# Fitting a minibinder to phospholipase D

A tyrosine projects from a helix of the target, a phospholipase D from Betaproteobacteria, into a cluster of nonpolar side chains on a 94-residue minibinder. Every structure and outcome here is a computed view of that interface, not a laboratory measurement.

Target sequence: MTHFILRSVLVCALAVSSWHMPVLAKDATSTQAQIIGAYFSPPDNAAKAIIEQINASQKELLVQAYGFTHNAIAQALVQAQKRGVKVQVIMDAKSEKTNRYVVEILDRERIPYRWDGKHAIAHNKVMVIDQEVLITGSFNFTNSAQTRNAENVLILRSVPLATEYRQNWQDHWNHSREKP

Starting binder: EAADELELDLEEYTIDELFDEAIALIFKAERKGSGEDAEEALDIFFQALDYANEAEEIEDDADDPDDEDEREEFSEDAEEVLKEAIELLREFNQ

Predicted complex (target, then binder):
């Protein structure tokens, strides 16, 4: 009788532990990230930090944007493409009109872009560069994000994280349209 | 009649028409080269773009009932600043 009770308790304890393991296995990985910087606007020049990473790009530059009106950031994308970097941009479909200045630049320079209309808001402010540098945070690619709003930008070098963000970017690109 | 003589008063433009006009004038100015008035108009135009984007973000993220007043203020500011940019660009492009 006592032997049965002890075995039953042990099985229940193991079962509870097992039910938590699948979630932890996904998140059990890697601290393989170098922090390039954390920037807060104000007072930091976060736009400059973003542009410096774009200027350092060599192979691929993937952008996921909500607000994209910042001319110097857009011109940095153009210069990256002129260096031979593969540049591709996803924008929120409802933001077509407000982003139309940058869209005109992308059209003239033949930088591929698509409109993500599958969601209520495509609200990411992300760049994935060379499958190893990640730019993320609250900072829309706008002058207001630099001068009027309180924003944060985190810039990381991490192949594992950039790979995850690149896959998410690709999933959104695949359902995005060339016309809004 | 000549297309230039048919330009509407800017007060009658929708915000979309104001943006389309400004963008056309900016790229026309780019082809002519830079000048102090063109640079000022571009700075003002980028401010209008940012106001319009902030208004749209507030509308899209409408969790607070007080956000409508802020959205409307940004939209009105965008129109006012955009008309100023257009006037400067038209003068530069003459």
């Amino acid at each position: 009788m006592t032997h049965f009770i002890l075995r039953s308790v042990l099985v229940c304890a193991l079962a509870v532990s097992s039910w938590h393991m699948p979630v932890l296995a996904k998140d059990a990985t890697s601290t393989q990230a170098q922090i390039i910087g954390a920037y807060f606007s104000p007072p930091d020049n976060a736009a400059k930090a973003i542009i410096e990473q774009i200027n350092a790009s060599q192979k691929e530059l993937l952008v996921q944007a909500y607000g994209f009106t910042h001319n110097a950031i857009a011109q940095a994308l153009v210069q990256a493409q002129k260096r031979g970097v593969k540049v591709q941009v996803i924008m929120d479909a409802k933001s077509e009109k407000t982003n139309r200045y940058v869209v005109e630049i992308l059209d003239r320079e033949r930088i591929p872009y698509r409109w993500d209309g599958k969601h209520a808001i495509a609200h990411n402010k992300v760049m994935v560069i060379d499958q190893e540098v990640l730019i993320t945070g609250s900072f829309n690619f706008t002058n207001s994000a630099q001068t009027r709003n309180a924003e944060n930008v985190l810039i990381l070098r991490s192949v594992p994280l950039a790979t995850e963000y690149r896959q998410n970017w690709q999933d959104h690109w695949n359902h995005s349209r060339e016309k809004p | 009649e000549a297309a230039d003589e048919l330009e509407l008063d800017l007060e009658e433009y929708t915000i979309d028409e104001l943006f389309d006009e400004a963008i056309a004038l900016i790229f026309k100015a780019e082809r002519k080269g830079s000048g102090e008035d063109a640079e000022e108009a571009l700075d003002i135009f980028f401010q209008a773009l940012d106001y319009a984007n902030e208004a749209e973000e507030i509308e899209d993220d409408a969790d607070d009932p007080d956000d409508e007043d802020e959205r409307e203020e940004f939209s009105e500011d965008a129109e006012e600043v955009l008309k100023e940019a257009i006037e400067l660009l038209r003068e530069f492009n003459q």

Each candidate carries mutations of the current lead, which is initially the starting binder.

## 1. Candidate F74Y

Q: Binder Phe74 sits in a loop and only grazes target Arg148. Tell me if F74Y compromises predicted binding.

A: No, predicted binding is about the same. Tyr74 also just grazes the arginine, so its hydroxyl apparently adds little. The current lead stays.

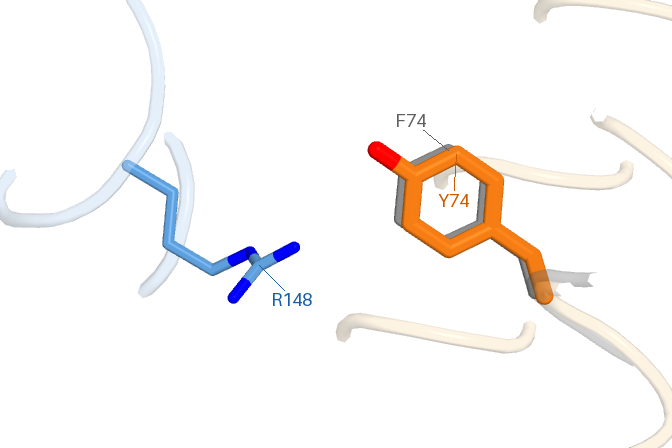
F74Y near target Arg148, with the old side chain gray, the new one orange and the target blue. These views use one predicted model apiece and draw its polar contacts as dashes; the text goes by what most predictions agree on, which may be fewer bonds.

## 2. Candidate F19I

Q: Phe19, in binder helix 2, brushes target Arg100. In which direction does F19I push predicted binding?

A: Upward, and this becomes the current lead. Ile19 and binder Ile15 both settle against target Lys97, although binder Asp16 loses its salt bridge to that lysine. The smaller, branched side chain may fit better along the lysine's hydrocarbon stem.

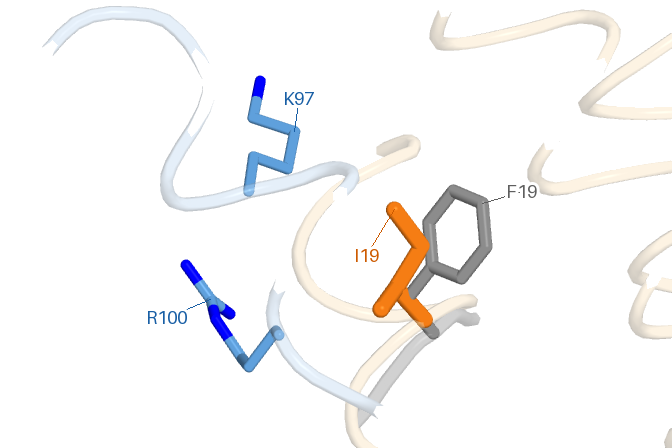
F19I with target Lys97 and Arg100.

## 3. Candidate D16Q, E56K

Q: Asp16, in binder helix 2, touches target Lys97 and forms a salt bridge with Arg100. Glu56, in binder helix 3, hydrogen-bonds to target Thr98 and the Ser95 backbone. Is D16Q with E56K neutral for binding?

A: No, it is predicted to be detrimental, and neither mutation is kept. Gln16 still touches target Lys97 but loses the salt bridge. Lys56 bonds instead to the backbone of target Lys94 and leans on Thr98. Losing negative charge beside this basic stretch is a plausible cause, though the two effects cannot be separated.

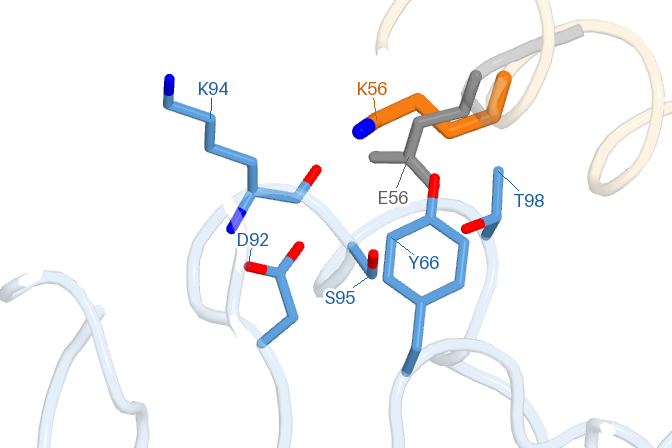
E56K with target Tyr66, Asp92, Lys94, Ser95 and Thr98.

## 4. Candidate F45Y, E57D

Q: In binder helix 3, Phe45 rests on target Tyr101, while Glu57 contacts target Tyr66 and hydrogen-bonds to His123 and Asn140. Is F45Y with E57D expected to enhance or reduce affinity?

A: It is expected to reduce it, so the current lead stands. Tyr45 keeps its partner, but Asp57 loses the hydrogen bonds and scarcely reaches target Tyr66 and His123. Aspartate is probably too short, although the new hydroxyl may also contribute.

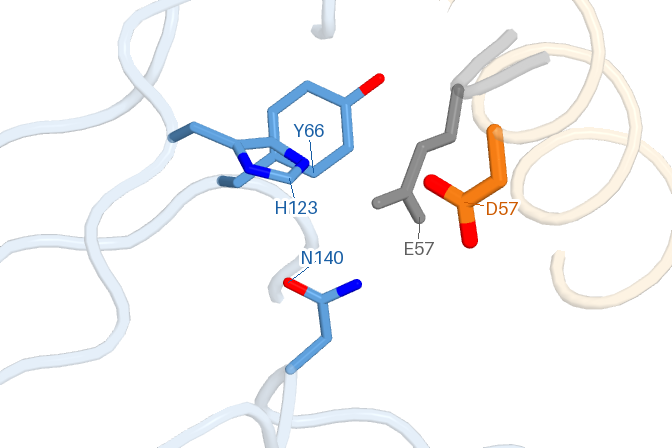
E57D with target Tyr66, His123 and Asn140.

## 5. Candidate N53L

Q: Asn53, in binder helix 3, lies loosely among target Tyr66, Gly67, Thr98, Asn99, Asn140 and Thr142. Would N53L hurt how the binder sticks?

A: No, it is predicted to help, and it joins the current lead. Leu53 nestles against target Tyr66, Gly67 and Thr98. It likely fills a hollow where the amide sheds water without gaining steady hydrogen bonds.

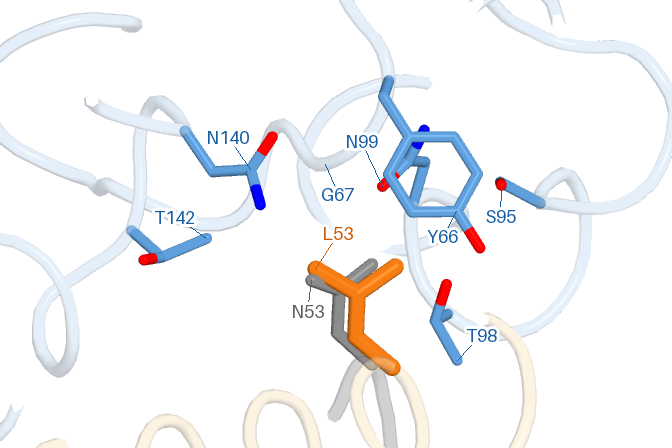
N53L among target residues including Tyr66, Gly67 and Thr98.

## 6. Candidate E54D

Q: Glu54, in binder helix 3, forms a salt bridge with target Arg148. Tell me if E54D compromises binding.

A: Yes, predicted binding is compromised, and Glu54 stays. Asp54 makes the same bridge, so the contacts do not explain the decline. Perhaps the shorter arm makes it with poorer geometry.

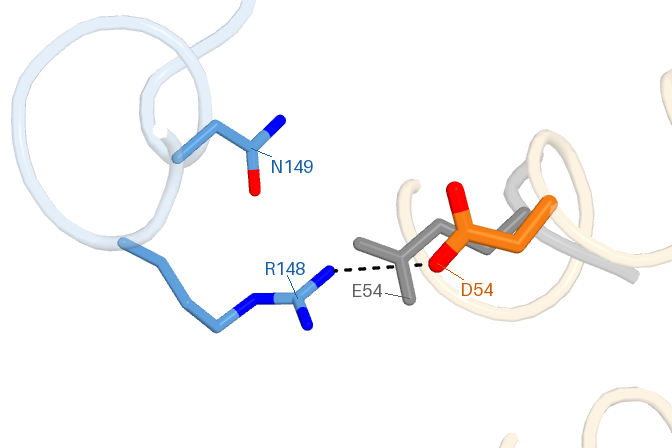
E54D with target Arg148 and Asn149.

## 7. Candidate L53K

Q: Binder Leu53 sits against target Tyr66, Gly67 and Thr98. In which direction does L53K push predicted binding?

A: Sharply downward, so leucine remains. Lys53 touches the same residues, but probably buries a charge with no partner to offset the loss of water. The same neighbors need not mean the same fit.

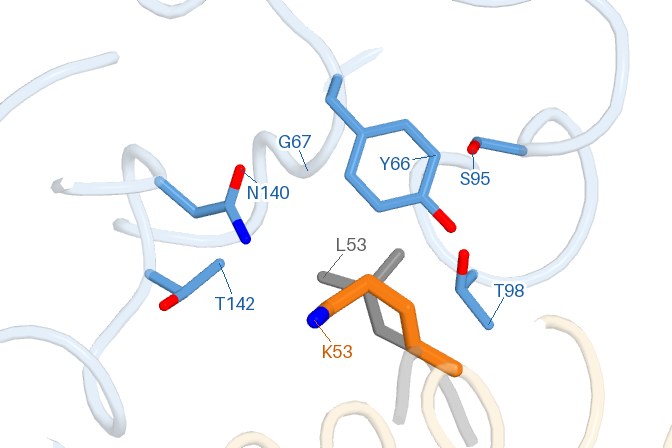
L53K among target residues including Tyr66, Gly67 and Thr98.

## 8. Candidate F45N, A52Y

Q: In binder helix 3, Phe45 lies against target Tyr101, and Ala52 skims target Thr98. Is F45N with A52Y a neutral change for binding?

A: No, it is modelled as detrimental and is dropped. Tyr52 presses on target Thr98, but Asn45 has no lasting hold on the target. The lost aromatic contact may outweigh the gain, or the new ring may crowd the interface.

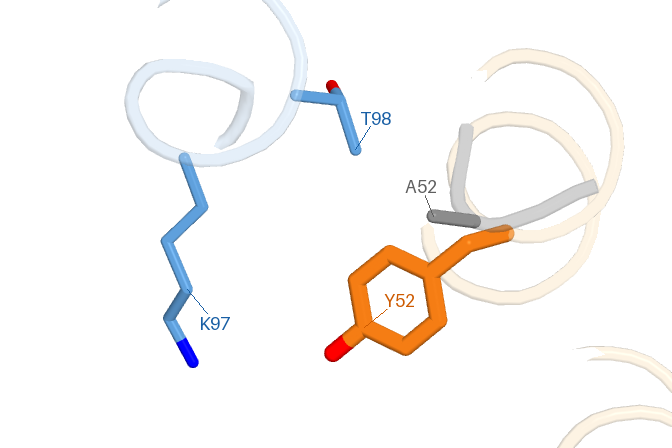
A52Y with target Lys97 and Thr98.

## 9. Candidate L49S

Q: Leu49, in binder helix 3, leans on target Thr69. Is L49S expected to be affinity-enhancing or affinity-reducing?

A: It is expected to be strongly reducing, and Leu49 is retained. Ser49 still meets the threonine, but a small polar side chain likely leaves a gap in the nonpolar middle of the interface.

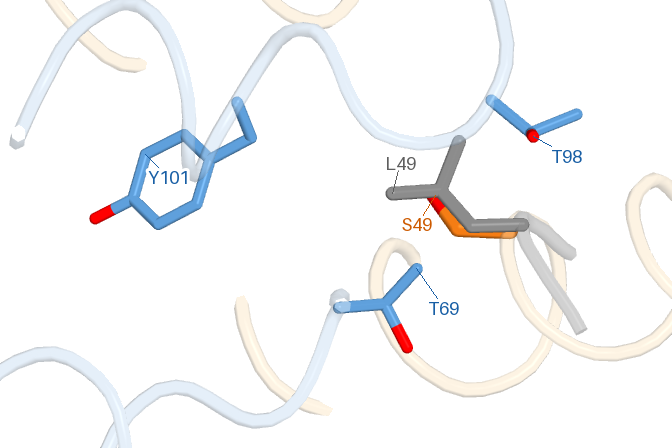
L49S with target Thr69, Thr98 and Tyr101.

## 10. Candidate F27I, F46H

Q: Phe27, in binder helix 2, covers target Tyr101, Glu104 and Arg108. Phe46, in binder helix 3, meets target Asn71 and Tyr101. Would F27I with F46H hurt the binder's grip?

A: Yes, it is predicted to hurt badly, and both phenylalanines stay. His46 keeps the same neighbors, whereas Ile27 falls out of steady contact. Removing one ring and making the other more polar probably weakens the enclosure of target Tyr101, though neither mutation is tested alone.

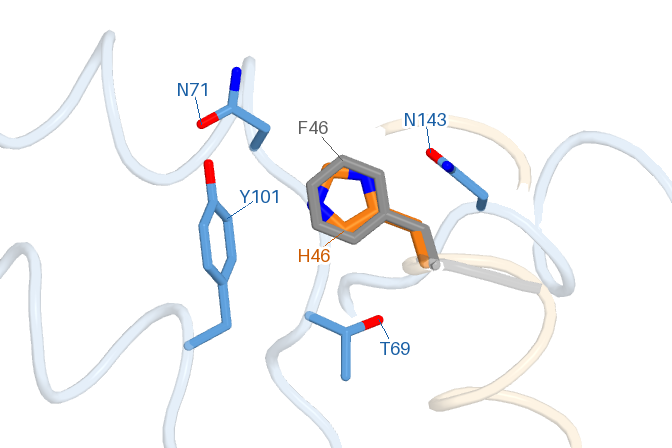
F46H with target Thr69, Asn71, Tyr101 and Asn143.

## 11. Candidate I58A, D60F

Q: In binder helix 3, Ile58 has no regular target partner. Binder Asp60 hydrogen-bonds to target Tyr66, touches Ile121 and lies near the like-charged Asp92. In which direction does I58A with D60F push predicted binding?

A: Upward, and both mutations enter the current lead. Ala58 remains out of contact, Phe60 rests on target Ala120, and binder Glu56 gains a hydrogen bond to target Tyr66. Trading charge repulsion for nonpolar contact could explain the gain, but an indirect effect of I58A cannot be excluded.

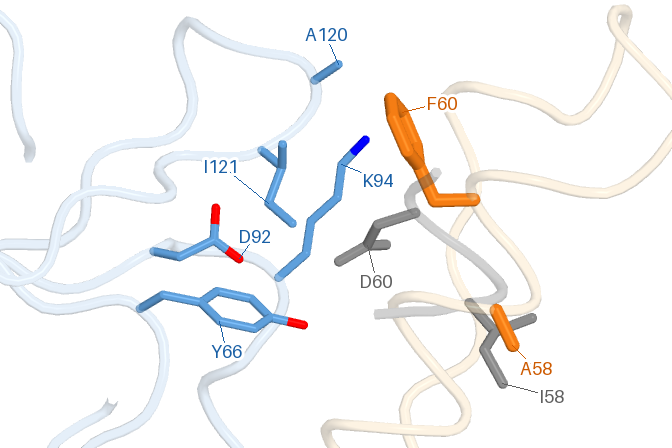
D60F and I58A with target Tyr66, Asp92, Lys94, Ala120 and Ile121.

## 12. Candidate R31D, E54D

Q: Arg31, in binder helix 2, makes no persistent contact with the target, while binder Glu54 pairs with target Arg148. Is R31D with E54D neutral for binding?

A: No, it is predicted to be highly detrimental and is discarded. Asp31 grazes target Arg108 and Asp54 keeps its bridge, but binder Arg71 loses a salt bridge to target Asp92. E54D is unfavorable alone in an earlier lead, so it likely contributes, and the charge reversal may add to the cost.

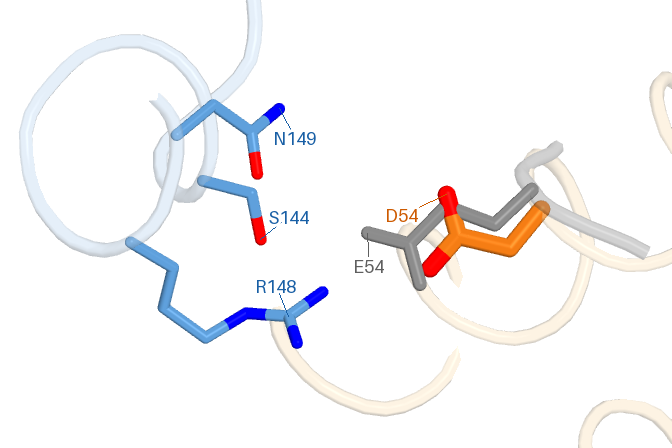
E54D with target Ser144, Arg148 and Asn149.

## 13. Candidate D16Y

Q: Binder Asp16 now forms salt bridges with target Lys97 and Arg100, while lying near the like-charged Glu96. Is D16Y expected to enhance or reduce affinity?

A: It is expected to reduce it greatly, so Asp16 stays. Tyr16 lies against target Lys97 without either bridge, and binder Ile19 loses its contacts with both basic residues. As with the candidate containing D16Q, the missing negative charge seems to matter.

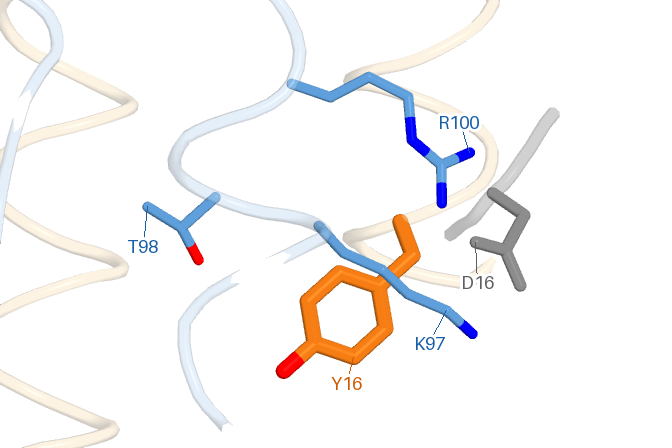
D16Y with target Lys97, Thr98 and Arg100.

## 14. Candidate L53D, E73I

Q: Binder Leu53 fits against target Tyr66, Gly67 and Thr98. Glu73, in a binder loop, pairs with target Lys97 and hydrogen-bonds to the Ser95 backbone. Would L53D with E73I hurt how the binder sticks?

A: Yes, the predicted harm is large, and the current lead is unchanged. Asp53 only skims its neighbors, and Ile73 disengages. Charge at binder position 53 again looks unsuitable, as with lysine, although the lost salt bridge may share the blame.

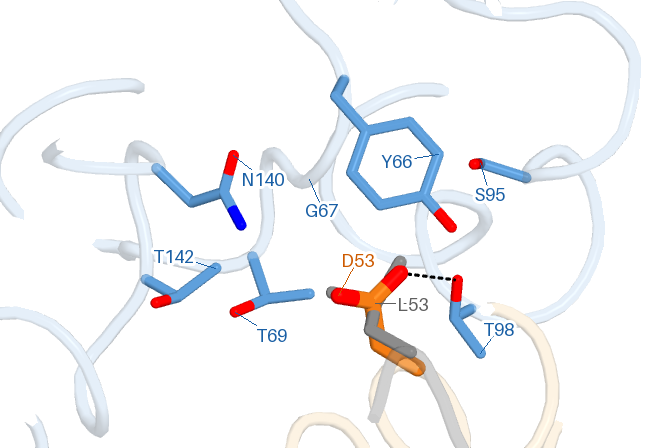
L53D among target residues including Tyr66, Gly67, Thr98 and Asn140.

## 15. Candidate I23V

Q: Ile23, in binder helix 2, contacts target Arg100, Tyr101 and Glu104. Would I23V hurt binding?

A: Yes, it is predicted to hurt severely, and isoleucine is kept. Val23 has the same partners, but binder Asp16 and Ile19 lose their respective salt bridge and contact with target Arg100. Binder Asp50 also loses its hydrogen bond to target Thr69. Removing a single carbon may change how the helices seat.

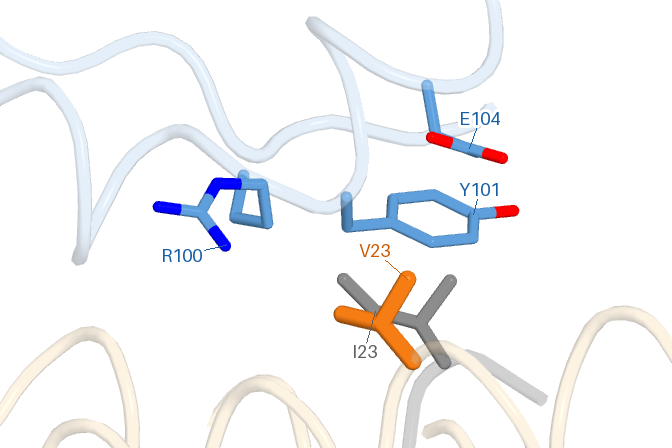
I23V with target Arg100, Tyr101 and Glu104.

## 16. Candidate E39S

Q: Glu39, in binder helix 3, sits away from the target. Tell me if E39S compromises binding.

A: Yes, computed binding is compromised, so Glu39 remains. Ser39 is also out of contact, and no direct interaction explains the result. Some distant contacts lapse, including the hydrogen bond from binder Glu56 to target Tyr66. Lower helix propensity or altered overall charge might be responsible.

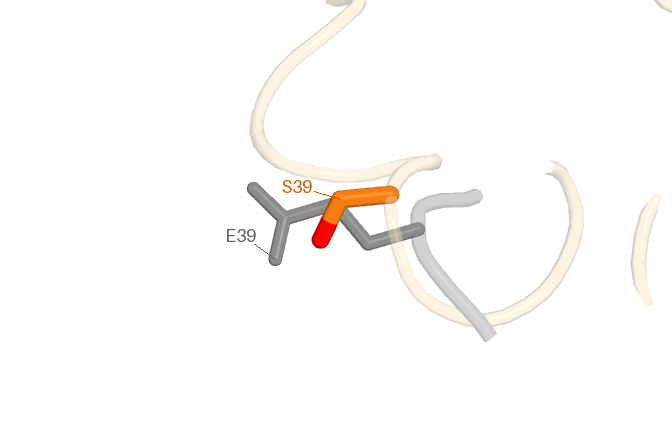
E39S, with no target residue close enough to draw.

## 17. Candidate E54D, F60H

Q: Binder Glu54 pairs with target Arg148, and binder Phe60 rests on target Ala120. In which direction does E54D with F60H push predicted binding?

A: Downward, and neither mutation is adopted. Asp54 keeps the bridge, while His60 bonds to the backbone of target Ala120 and touches Ile121. Binder Arg71 again loses its bridge to target Asp92. E54D could account for the decline, so the effect of histidine remains uncertain.

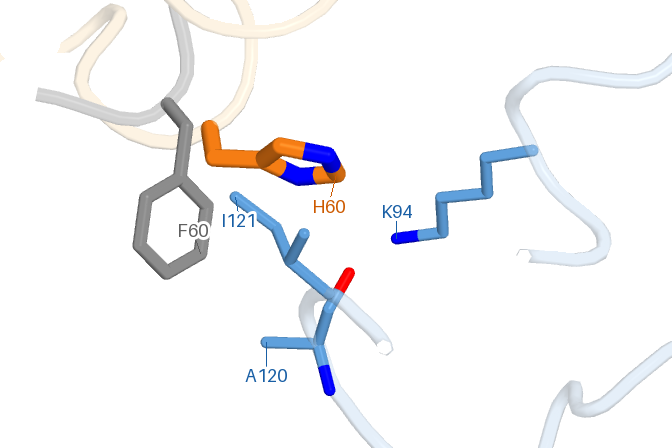
F60H with target Lys94, Ala120 and Ile121.

## What this target wants from a binder

The best design carries F19I, N53L, I58A and D60F. It is predicted to bind far better than the starting binder, and its interface is modelled with confidence.

Final binder: EAADELELDLEEYTIDELIDEAIALIFKAERKGSGEDAEEALDIFFQALDYALEAEEAEFDADDPDDEDEREEFSEDAEEVLKEAIELLREFNQ

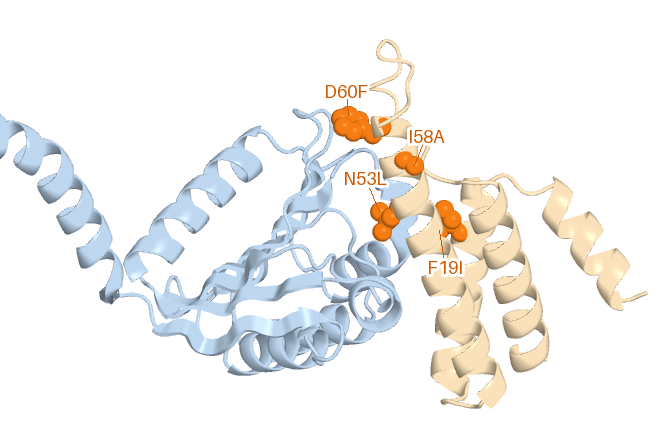
The final complex, with the target pale blue, the binder pale orange and side chains that differ from the start as orange spheres.

The predictions favor a well-filled nonpolar center. Binder Ile23, Ile26, Phe27, Phe45 and Phe46 surround target Tyr101. Binder Leu49 covers target Thr69 and Thr98, and binder Leu53 occupies the space beside target Tyr66 and Gly67. Isoleucine is preferred to phenylalanine at binder position 19, and Phe60 is favored over aspartate, at least together with Ala58.

Around that center, they favor acidic side chains with enough reach: binder Asp16 for target Lys97 and Arg100, binder Glu54 for target Arg148, and probably binder Glu57 for target His123. Binder Asp20, Asp50, Glu56, Arg71 and Glu73 add polar contacts whose individual worth is untested.

The predictions argue against charge at binder position 53, smaller side chains at 23, 49 or 54, loss of the acid at 16 and, less certainly, replacement of the phenylalanines around target Tyr101. They also caution against treating a position such as binder Glu39 as free to change simply because it does not touch the target.